# Designing a minibinder against a PqqD family chaperone

The target is a PqqD family peptide modification chaperone from Bacteroidota, or possibly one domain of it. Its binding site is an exposed strand flanked by loops and helices.

Target sequence: MVGFFQRRRILKNTSALDLIPIRIHEHIIADNGNVTILVPKFKNERFSRFFIPANRSKFISIFLDEPGTAVWLAMDGTKSVGTICKELSESLGEKIYPAEERVVKFLSGLYHNKHITFRQIE

Starting minibinder, 65 residues: ESKLRLSLRRPKDGPFLPIEFEIDDGIPKSEIYEFLYRQFVAQGSDDPDLLRQFIEAQRKVDARQ

Here is the predicted structure of the unmutated complex.
Amino acid sequence: MVGFFQRRRILKNTSALDLIPIRIHEHIIADNGNVTILVPKFKNERFSRFFIPANRSKFISIFLDEPGTAVWLAMDGTKSVGTICKELSESLGEKIYPAEERVVKFLSGLYHNKHITFRQIE
Amino acid sequence: ESKLRLSLRRPKDGPFLPIEFEIDDGIPKSEIYEFLYRQFVAQGSDDPDLLRQFIEAQRKVDARQ
């Protein structure tokens, strides 16, 4: 993983459309076909004399809509944001229009919330 | 005891890929507030309707047993 200053430099000097987004959380497919992102939230209550392995996973579940699901599933670790926008514009049309603006903003939010990273800075 | 369901969604011209959340029981309130704040900032903290939703979500967290 690159350091803080190199990460800032890379993101400043790279077009958002050239970044390759990478998921860092697991997900499930809900009954309606949409993705639910599972954000792990562990608070392992540990006292100095006692350690109980916390195998009970706690999550904040993020429910995506149809366009969000499509964006999340398109992140295969190899496609740039620009490629994802192009592919989803063809498959979703008006549902994601304008794709570049909406996808970039959505992914920026996911990145700042620590739900994705990018290959260039991982 | 039940999972808490919250929503922060941009209202203009349909959803900008809306995000709804479900919070497992037992997650500390401090972590839920931090999560909500990050989502609020990420979606545009200058939007008055989003601010209202953020305040409402915080009230739901406050009321949780």
């Amino acid at each position: 993983m690159v350091g803080f200053f190199q990460r800032r430099r890379i993101l400043k000097n790279t077009s958002a459309l050239d970044l390759i987004p990478i998921r860092i959380h697991e997900h499930i497919i809900a009954d309606n076909g949409n993705v639910t992102i599972l954000v792990p939230k562990f608070k392992n209550e540990r006292f100095s004399r006692f350690f109980i392995p916390a195998n009970r996973s706690k999550f904040i579940s993020i429910f995506l809509d149809e366009p969000g699901t499509a964006v999340w599933l398109a992140m295969d670790g190899t496609k740039s944001v620009g490629t994802i926008c192009k592919e989803l514009s063809e498959s979703l049309g008006e549902k994601i229009y304008p794709a570049e603006e909406r996808v970039v903003k959505f992914l920026s939010g996911l990145y700042h919330n620590k739900h994705i990273t990018f290959r260039q800075i991982e | 005891e039940s999972k808490l369901r919250l929503s922060l969604r941009r209202p203009k011209d349909g959803p900008f890929l809306p995000i709804e959340f479900e919070i497992d029981d037992g997650i500390p309130k401090s972590e839920i507030y931090e999560f909500l704040y990050r989502q609020f900032v990420a979606q545009g903290s200058d939007d008055p309707d989003l601010l209202r939703q953020f305040i409402e979500a915080q009230r739901k967290v406050d009321a949780r047993q």

The binder's second strand pairs with the target strand running from F59 to L64. The preceding binder loop reaches target R102 and F106, while the binder's first helix meets target I60, I62 and N113 to H115. All structures and binding outcomes here come from computer prediction, and none is measured.

## The paired strand and its neighbors

The first change is F21→Y, at a second-strand residue that rests on target I62. Relative to the start, it weakens the predicted association. Y21 still rests on I62, so the contacts don't explain the loss.

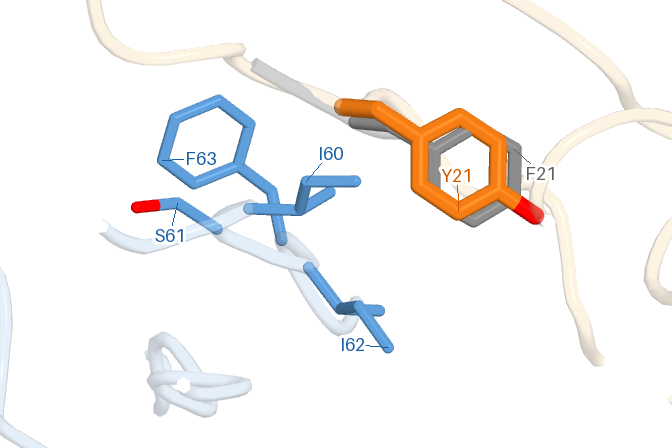
F21→Y beside target I60 to F63, with the old side chain gray, the new one orange and target residues blue. In every panel, a dashed line is a polar contact in that particular model; only those that persist from model to model count as bonds in the text.

Next is E22→L + G26→N. Binder E22 pairs its backbone with target S61 and lies against F63, while G26, in the following loop, has no steady contact. This variant is predicted to bind far less tightly than the start. It finds no reliable placement on the target, perhaps because the loop needs glycine's flexibility, though either change could be responsible.

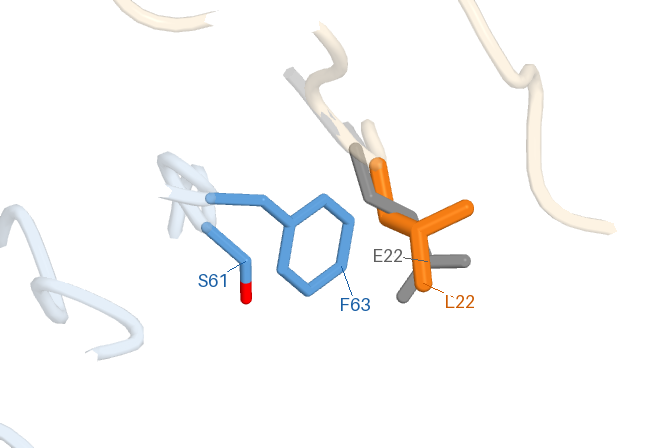
E22→L with target S61 and F63.

R5→E + L17→Q alters a first-strand residue touching target F63 and a loop residue touching target F106. Computed affinity falls far below that of the start. With no dependable model of the complex, the charge reversal can't be separated from the loss of leucine.

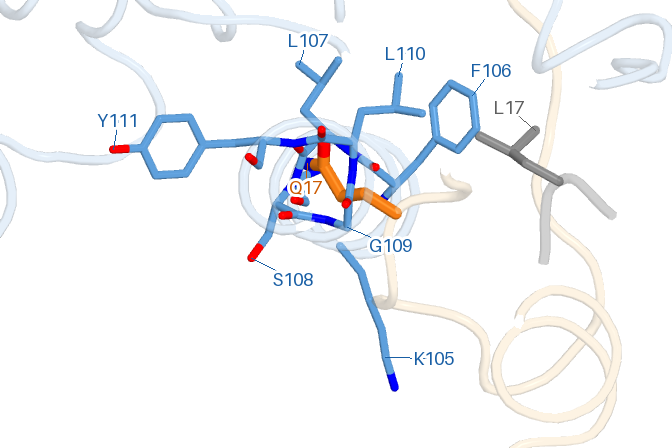
L17→Q laid onto the earlier design's pose, near target V104 to Y111.

In E20→G + E31→S, binder E20 both pairs with and leans on target F63, while helix residue E31 grazes target K41 and F42. Following these changes, the modelled complex shows about the same binding, and the start is retained. G20 keeps only the backbone bond, S31 has no steady contact, and binder L17 leaves target F106. Binder I19 now bonds to and packs against F63, which may compensate.

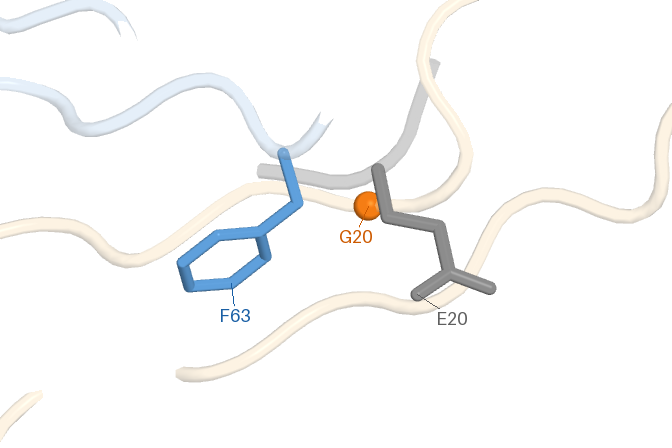
E20→G with target F63.

I19→V + E20→A changes that same glutamate along with I19, which only brushes target F63. In the prediction, this variant looks like a better binder than the start, and it becomes the best design so far. V19 and A20 both make backbone hydrogen bonds with F63 and pack against it. V19 also reaches target D65, while binder L17 leaves target F106. Smaller side chains may let the strands fit more closely, but neither change is isolated.

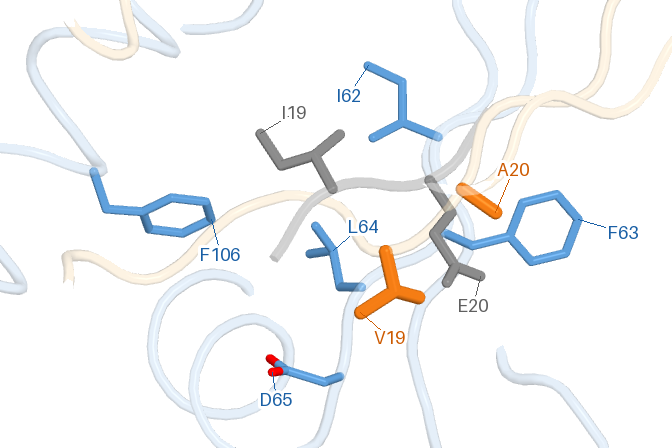
I19→V + E20→A with target I62 to D65 and F106.

## The flanking loops and the helix

With V19 and A20 carried forward, D24→L replaces a loop residue that lies against target K58 and F59 and hydrogen-bonds to the F59 backbone. Think of it as a large downgrade to predicted binding. L24 touches target S57 instead, and binder D25 loses its bond to K58, although binder I27 gains target I60. The end of the strand pairing seems to come undone.

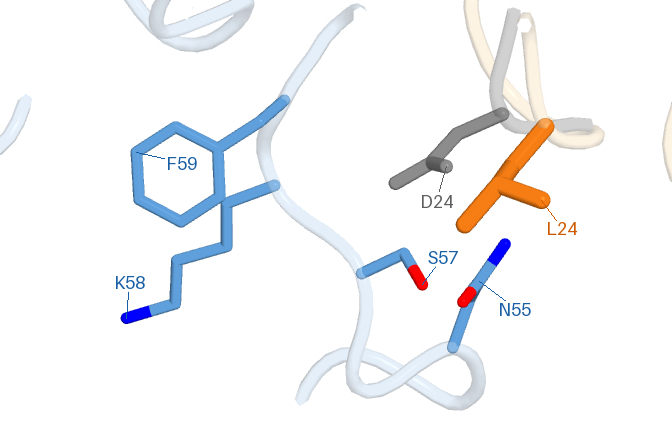
D24→L with target N55, S57, K58 and F59.

F35→Y adds a hydroxyl to a helix residue covering target I60 and I62. Relative to the best design so far, it greatly weakens the modelled association. Y35 keeps I60 and hydrogen-bonds to target H115, but gives up I62. The polar bond is probably a poor trade for that hydrophobic packing.

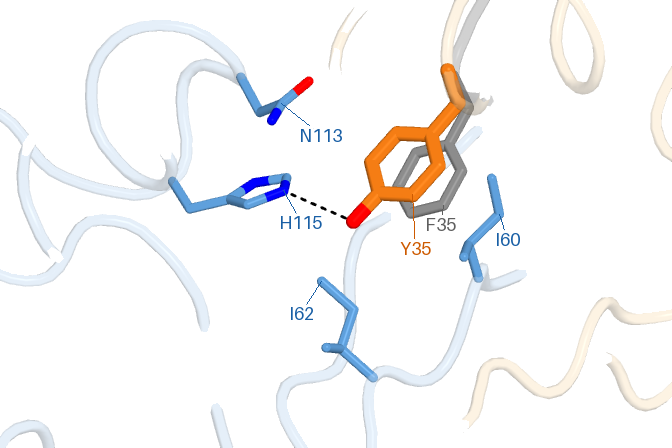
F35→Y with target I60, I62, N113 and H115.

P18→Y + D24→E changes both ends of the strand, where P18 touches target I62 and D24 holds target K58 and F59. This variant is expected to bind less tightly than the best design so far. Y18 adds target L64 and L110, and E24 keeps the packing and backbone pairing but loses aspartate's additional bond to F59. Binder P15 moves from target K105 to R102, binder R10 approaches the like-charged K105, and binder Q39 loses its bond to target N113. Any of these might outweigh the added packing.

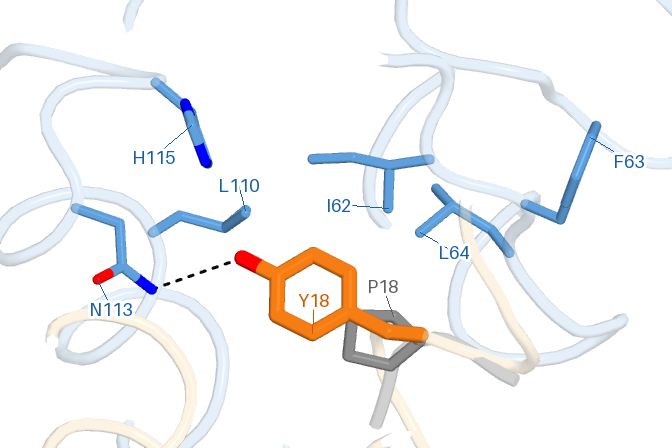
P18→Y with target I62 to L64, L110, N113 and H115.

F16→I removes a loop ring that now nestles among target P67, I96, R102, V103 and F106. Predicted affinity drops sharply. The binder shifts, I16 touches only target K105, and even distant binder D24 loses part of its hold. A shorter, branched side chain apparently cannot fill this largely hydrophobic pocket.

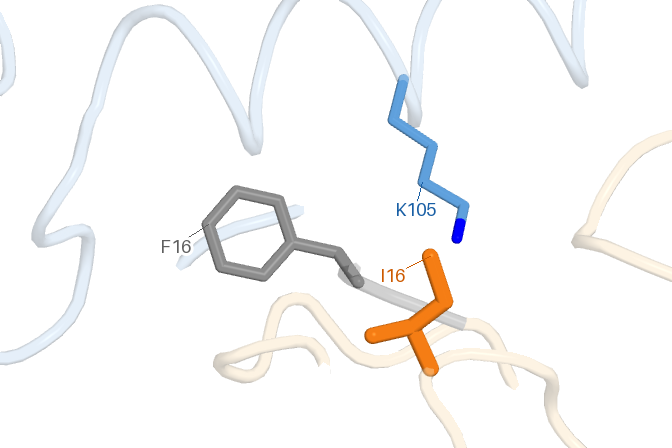
F16→I with target K105, the old binder laid onto the new pose.

## Along the strand and around its edges

E22→T + D24→V replaces the residues that pair with target S61 and F59. Following these changes, computed binding is badly impaired. No convincing docked arrangement emerges. Valine lacks aspartate's hydrogen-bonding side chain, a plausible cause, though T22 may contribute.

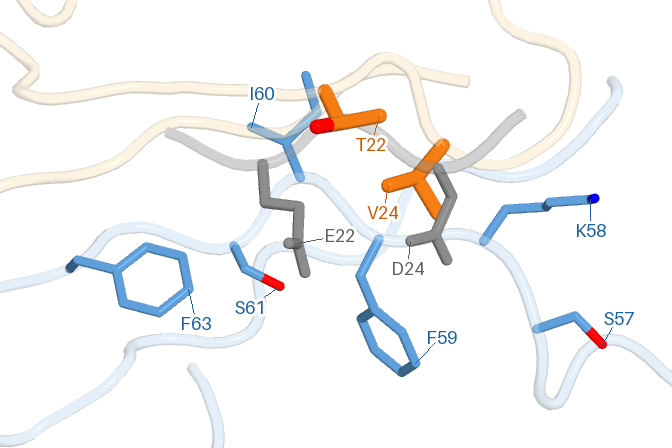
E22→T + D24→V laid onto the earlier design's pose, with target S57 to S61 and F63.

K12→I + E31→S alters light contacts, from loop residue K12 to target R102 and from E31 to target K41 and F42. As modelled, it looks like a far worse binder than the best design so far. Its placement is uncertain, and such faint contacts don't explain the drop. S31 appeared earlier in a neutral pair, which tentatively points to I12.

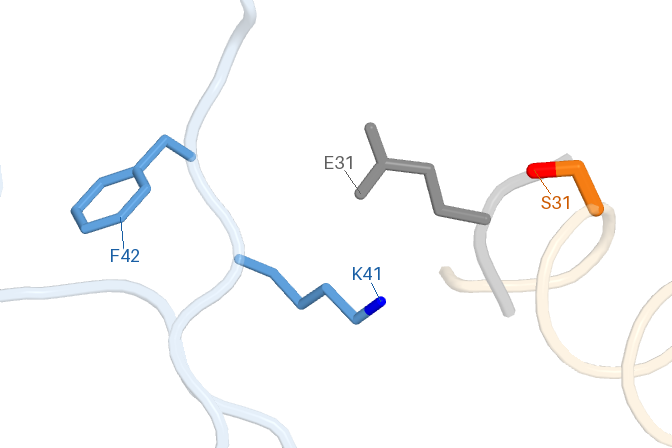
E31→S laid onto the earlier design's pose, with target K41 and F42.

In R10→P + F21→R, binder loop residue R10 starts out salt-bridged to target D65 and close to target R102, and F21 covers target I62. Think of this pair as a major downgrade to expected binding. The binder has no well-defined position. Losing the bridge, constraining the loop and putting a charge against isoleucine are all possible costs.

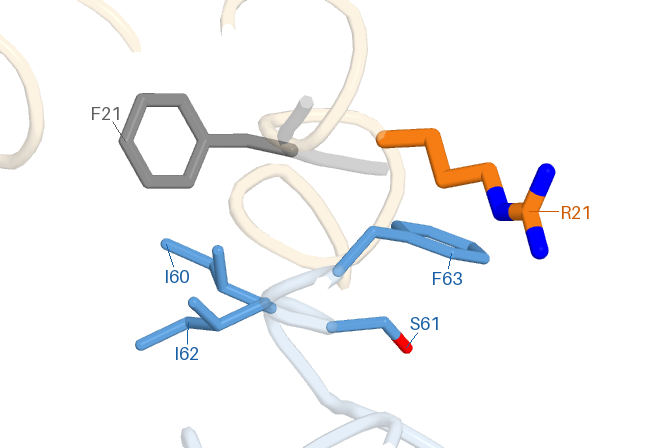
F21→R laid onto the earlier design's pose, with target I60 to F63.

A20→D + I23→R puts charges at strand positions lying against target F63 and I60, respectively. It greatly weakens the predicted association. No trustworthy contacts can be read, but position 20 accepts glutamate in the start, so arginine against nonpolar I60 is the likelier problem.

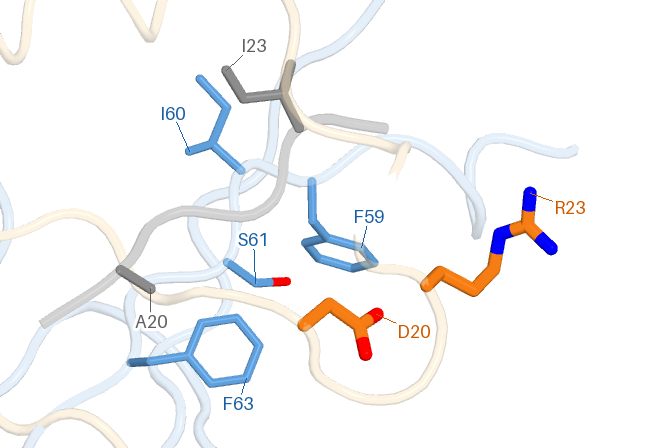
A20→D + I23→R laid onto the earlier design's pose, with target F59, I60, S61 and F63.

D24→V + E31→W revisits the aspartate bonded to target F59 and the glutamate skimming target K41 and F42. The variant is predicted to bind much less tightly than the best design so far. Its docking is unresolved. That fits the other D24 replacements, although the bulky tryptophan could also matter.

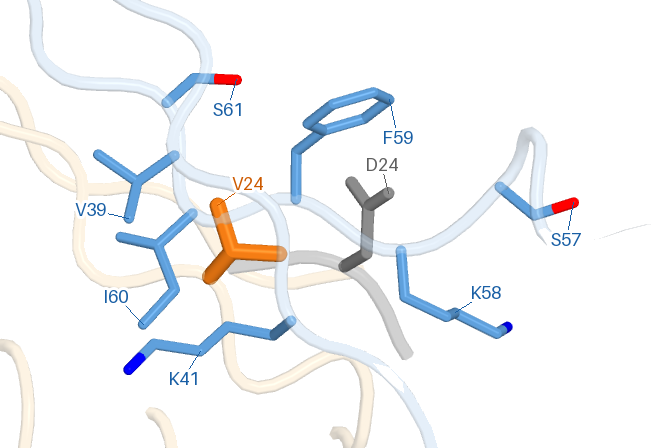
D24→V laid onto the earlier design's pose, with target V39, K41 and S57 to S61.

## Polar contacts of the helix and loops

F21→Y + Q39→E combines the earlier change over target I62 with one at helix residue Q39, which has a backbone hydrogen bond to target N113. Predicted affinity increases, making this the best design so far. Y21 stays on I62, E39 packs against N113 and hydrogen-bonds to both it and target H115, and binder R5 leaves target F63. Since Y21 alone was unfavorable, the carboxylate, a good hydrogen-bond acceptor, is the likelier source of the gain, though that comparison used a different background.

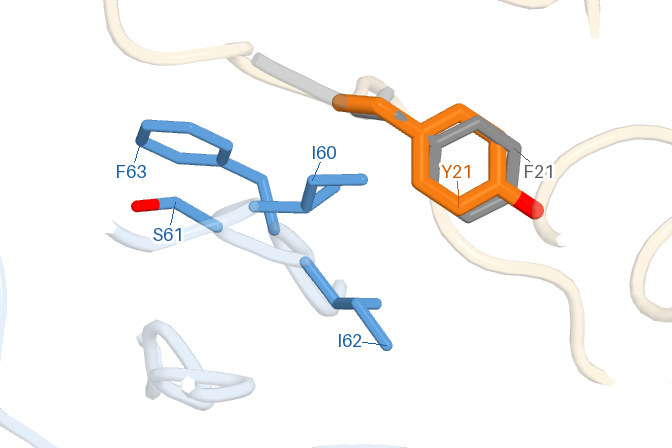
F21→Y with target I60, S61, I62 and F63.

With Y21 and E39 kept, E22→Q + D24→L again changes the partners of target S61 and F59. The modelled complex shows severely impaired binding. It has no reliable geometry, and the earlier result for L24 alone suggests that leucine is enough to account for this.

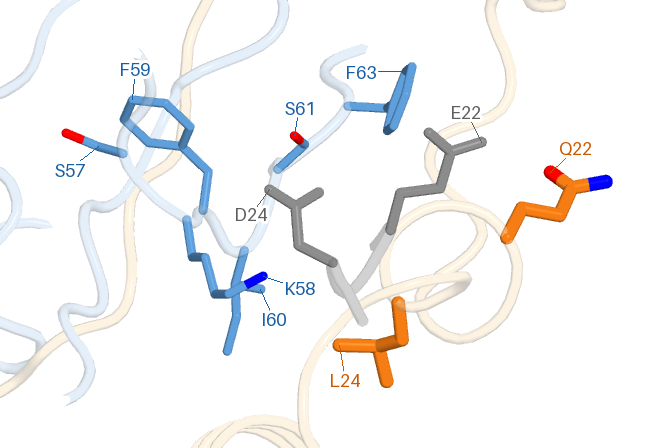
E22→Q + D24→L laid onto the earlier design's pose, with target S57 to S61 and F63.

L17→G removes a loop side chain that now only grazes target D65. In the prediction, it looks like a better binder than the best design so far, and the change is kept. The G17 backbone hydrogen-bonds to D65, and neighboring binder F16 adds target G68 and V71. Glycine's freedom probably extends the backbone pairing and lets the ring sit deeper.

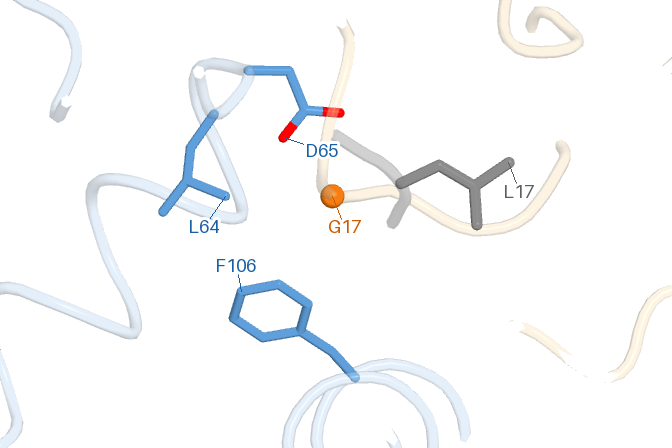
L17→G with target L64, D65 and F106.

## The whole interface

The best design overall carries L17→G + I19→V + E20→A + F21→Y + Q39→E. It is predicted to bind far better than the start, with a confidently modelled interface.

Final sequence: ESKLRLSLRRPKDGPFGPVAYEIDDGIPKSEIYEFLYREFVAQGSDDPDLLRQFIEAQRKVDARQ

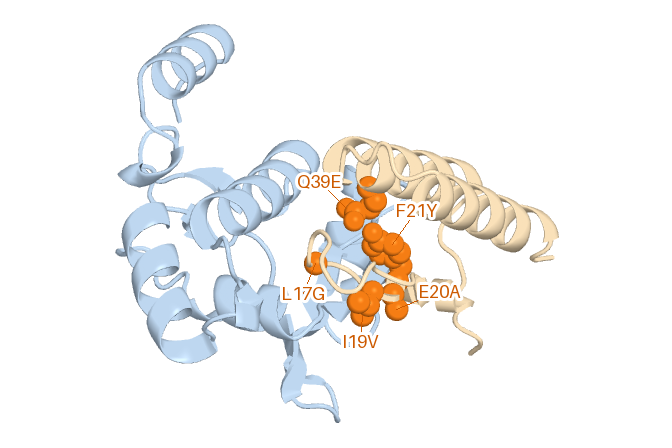
The final complex, with the target pale blue, the binder pale orange and side chains that differ from the start as orange spheres.

The predictions favor a binder that pairs its backbone along target F59 to D65. At one end, that means glycine at binder position 17 and compact residues at 19 and 20, with phenylalanine at 16 filling the helical pocket. At the other, it means aspartate at 24, since every variant replacing it fares worse.

Over target I60 and I62, the models favor hydrophobic packing from binder I23, F35 and an aromatic residue at 21. Beside target N113 and H115, they favor binder E39, seen only together with Y21. They argue against isoleucine at 16, a hydroxyl at 35 and, less certainly because the changes came in pairs, arginine at 21 or 23.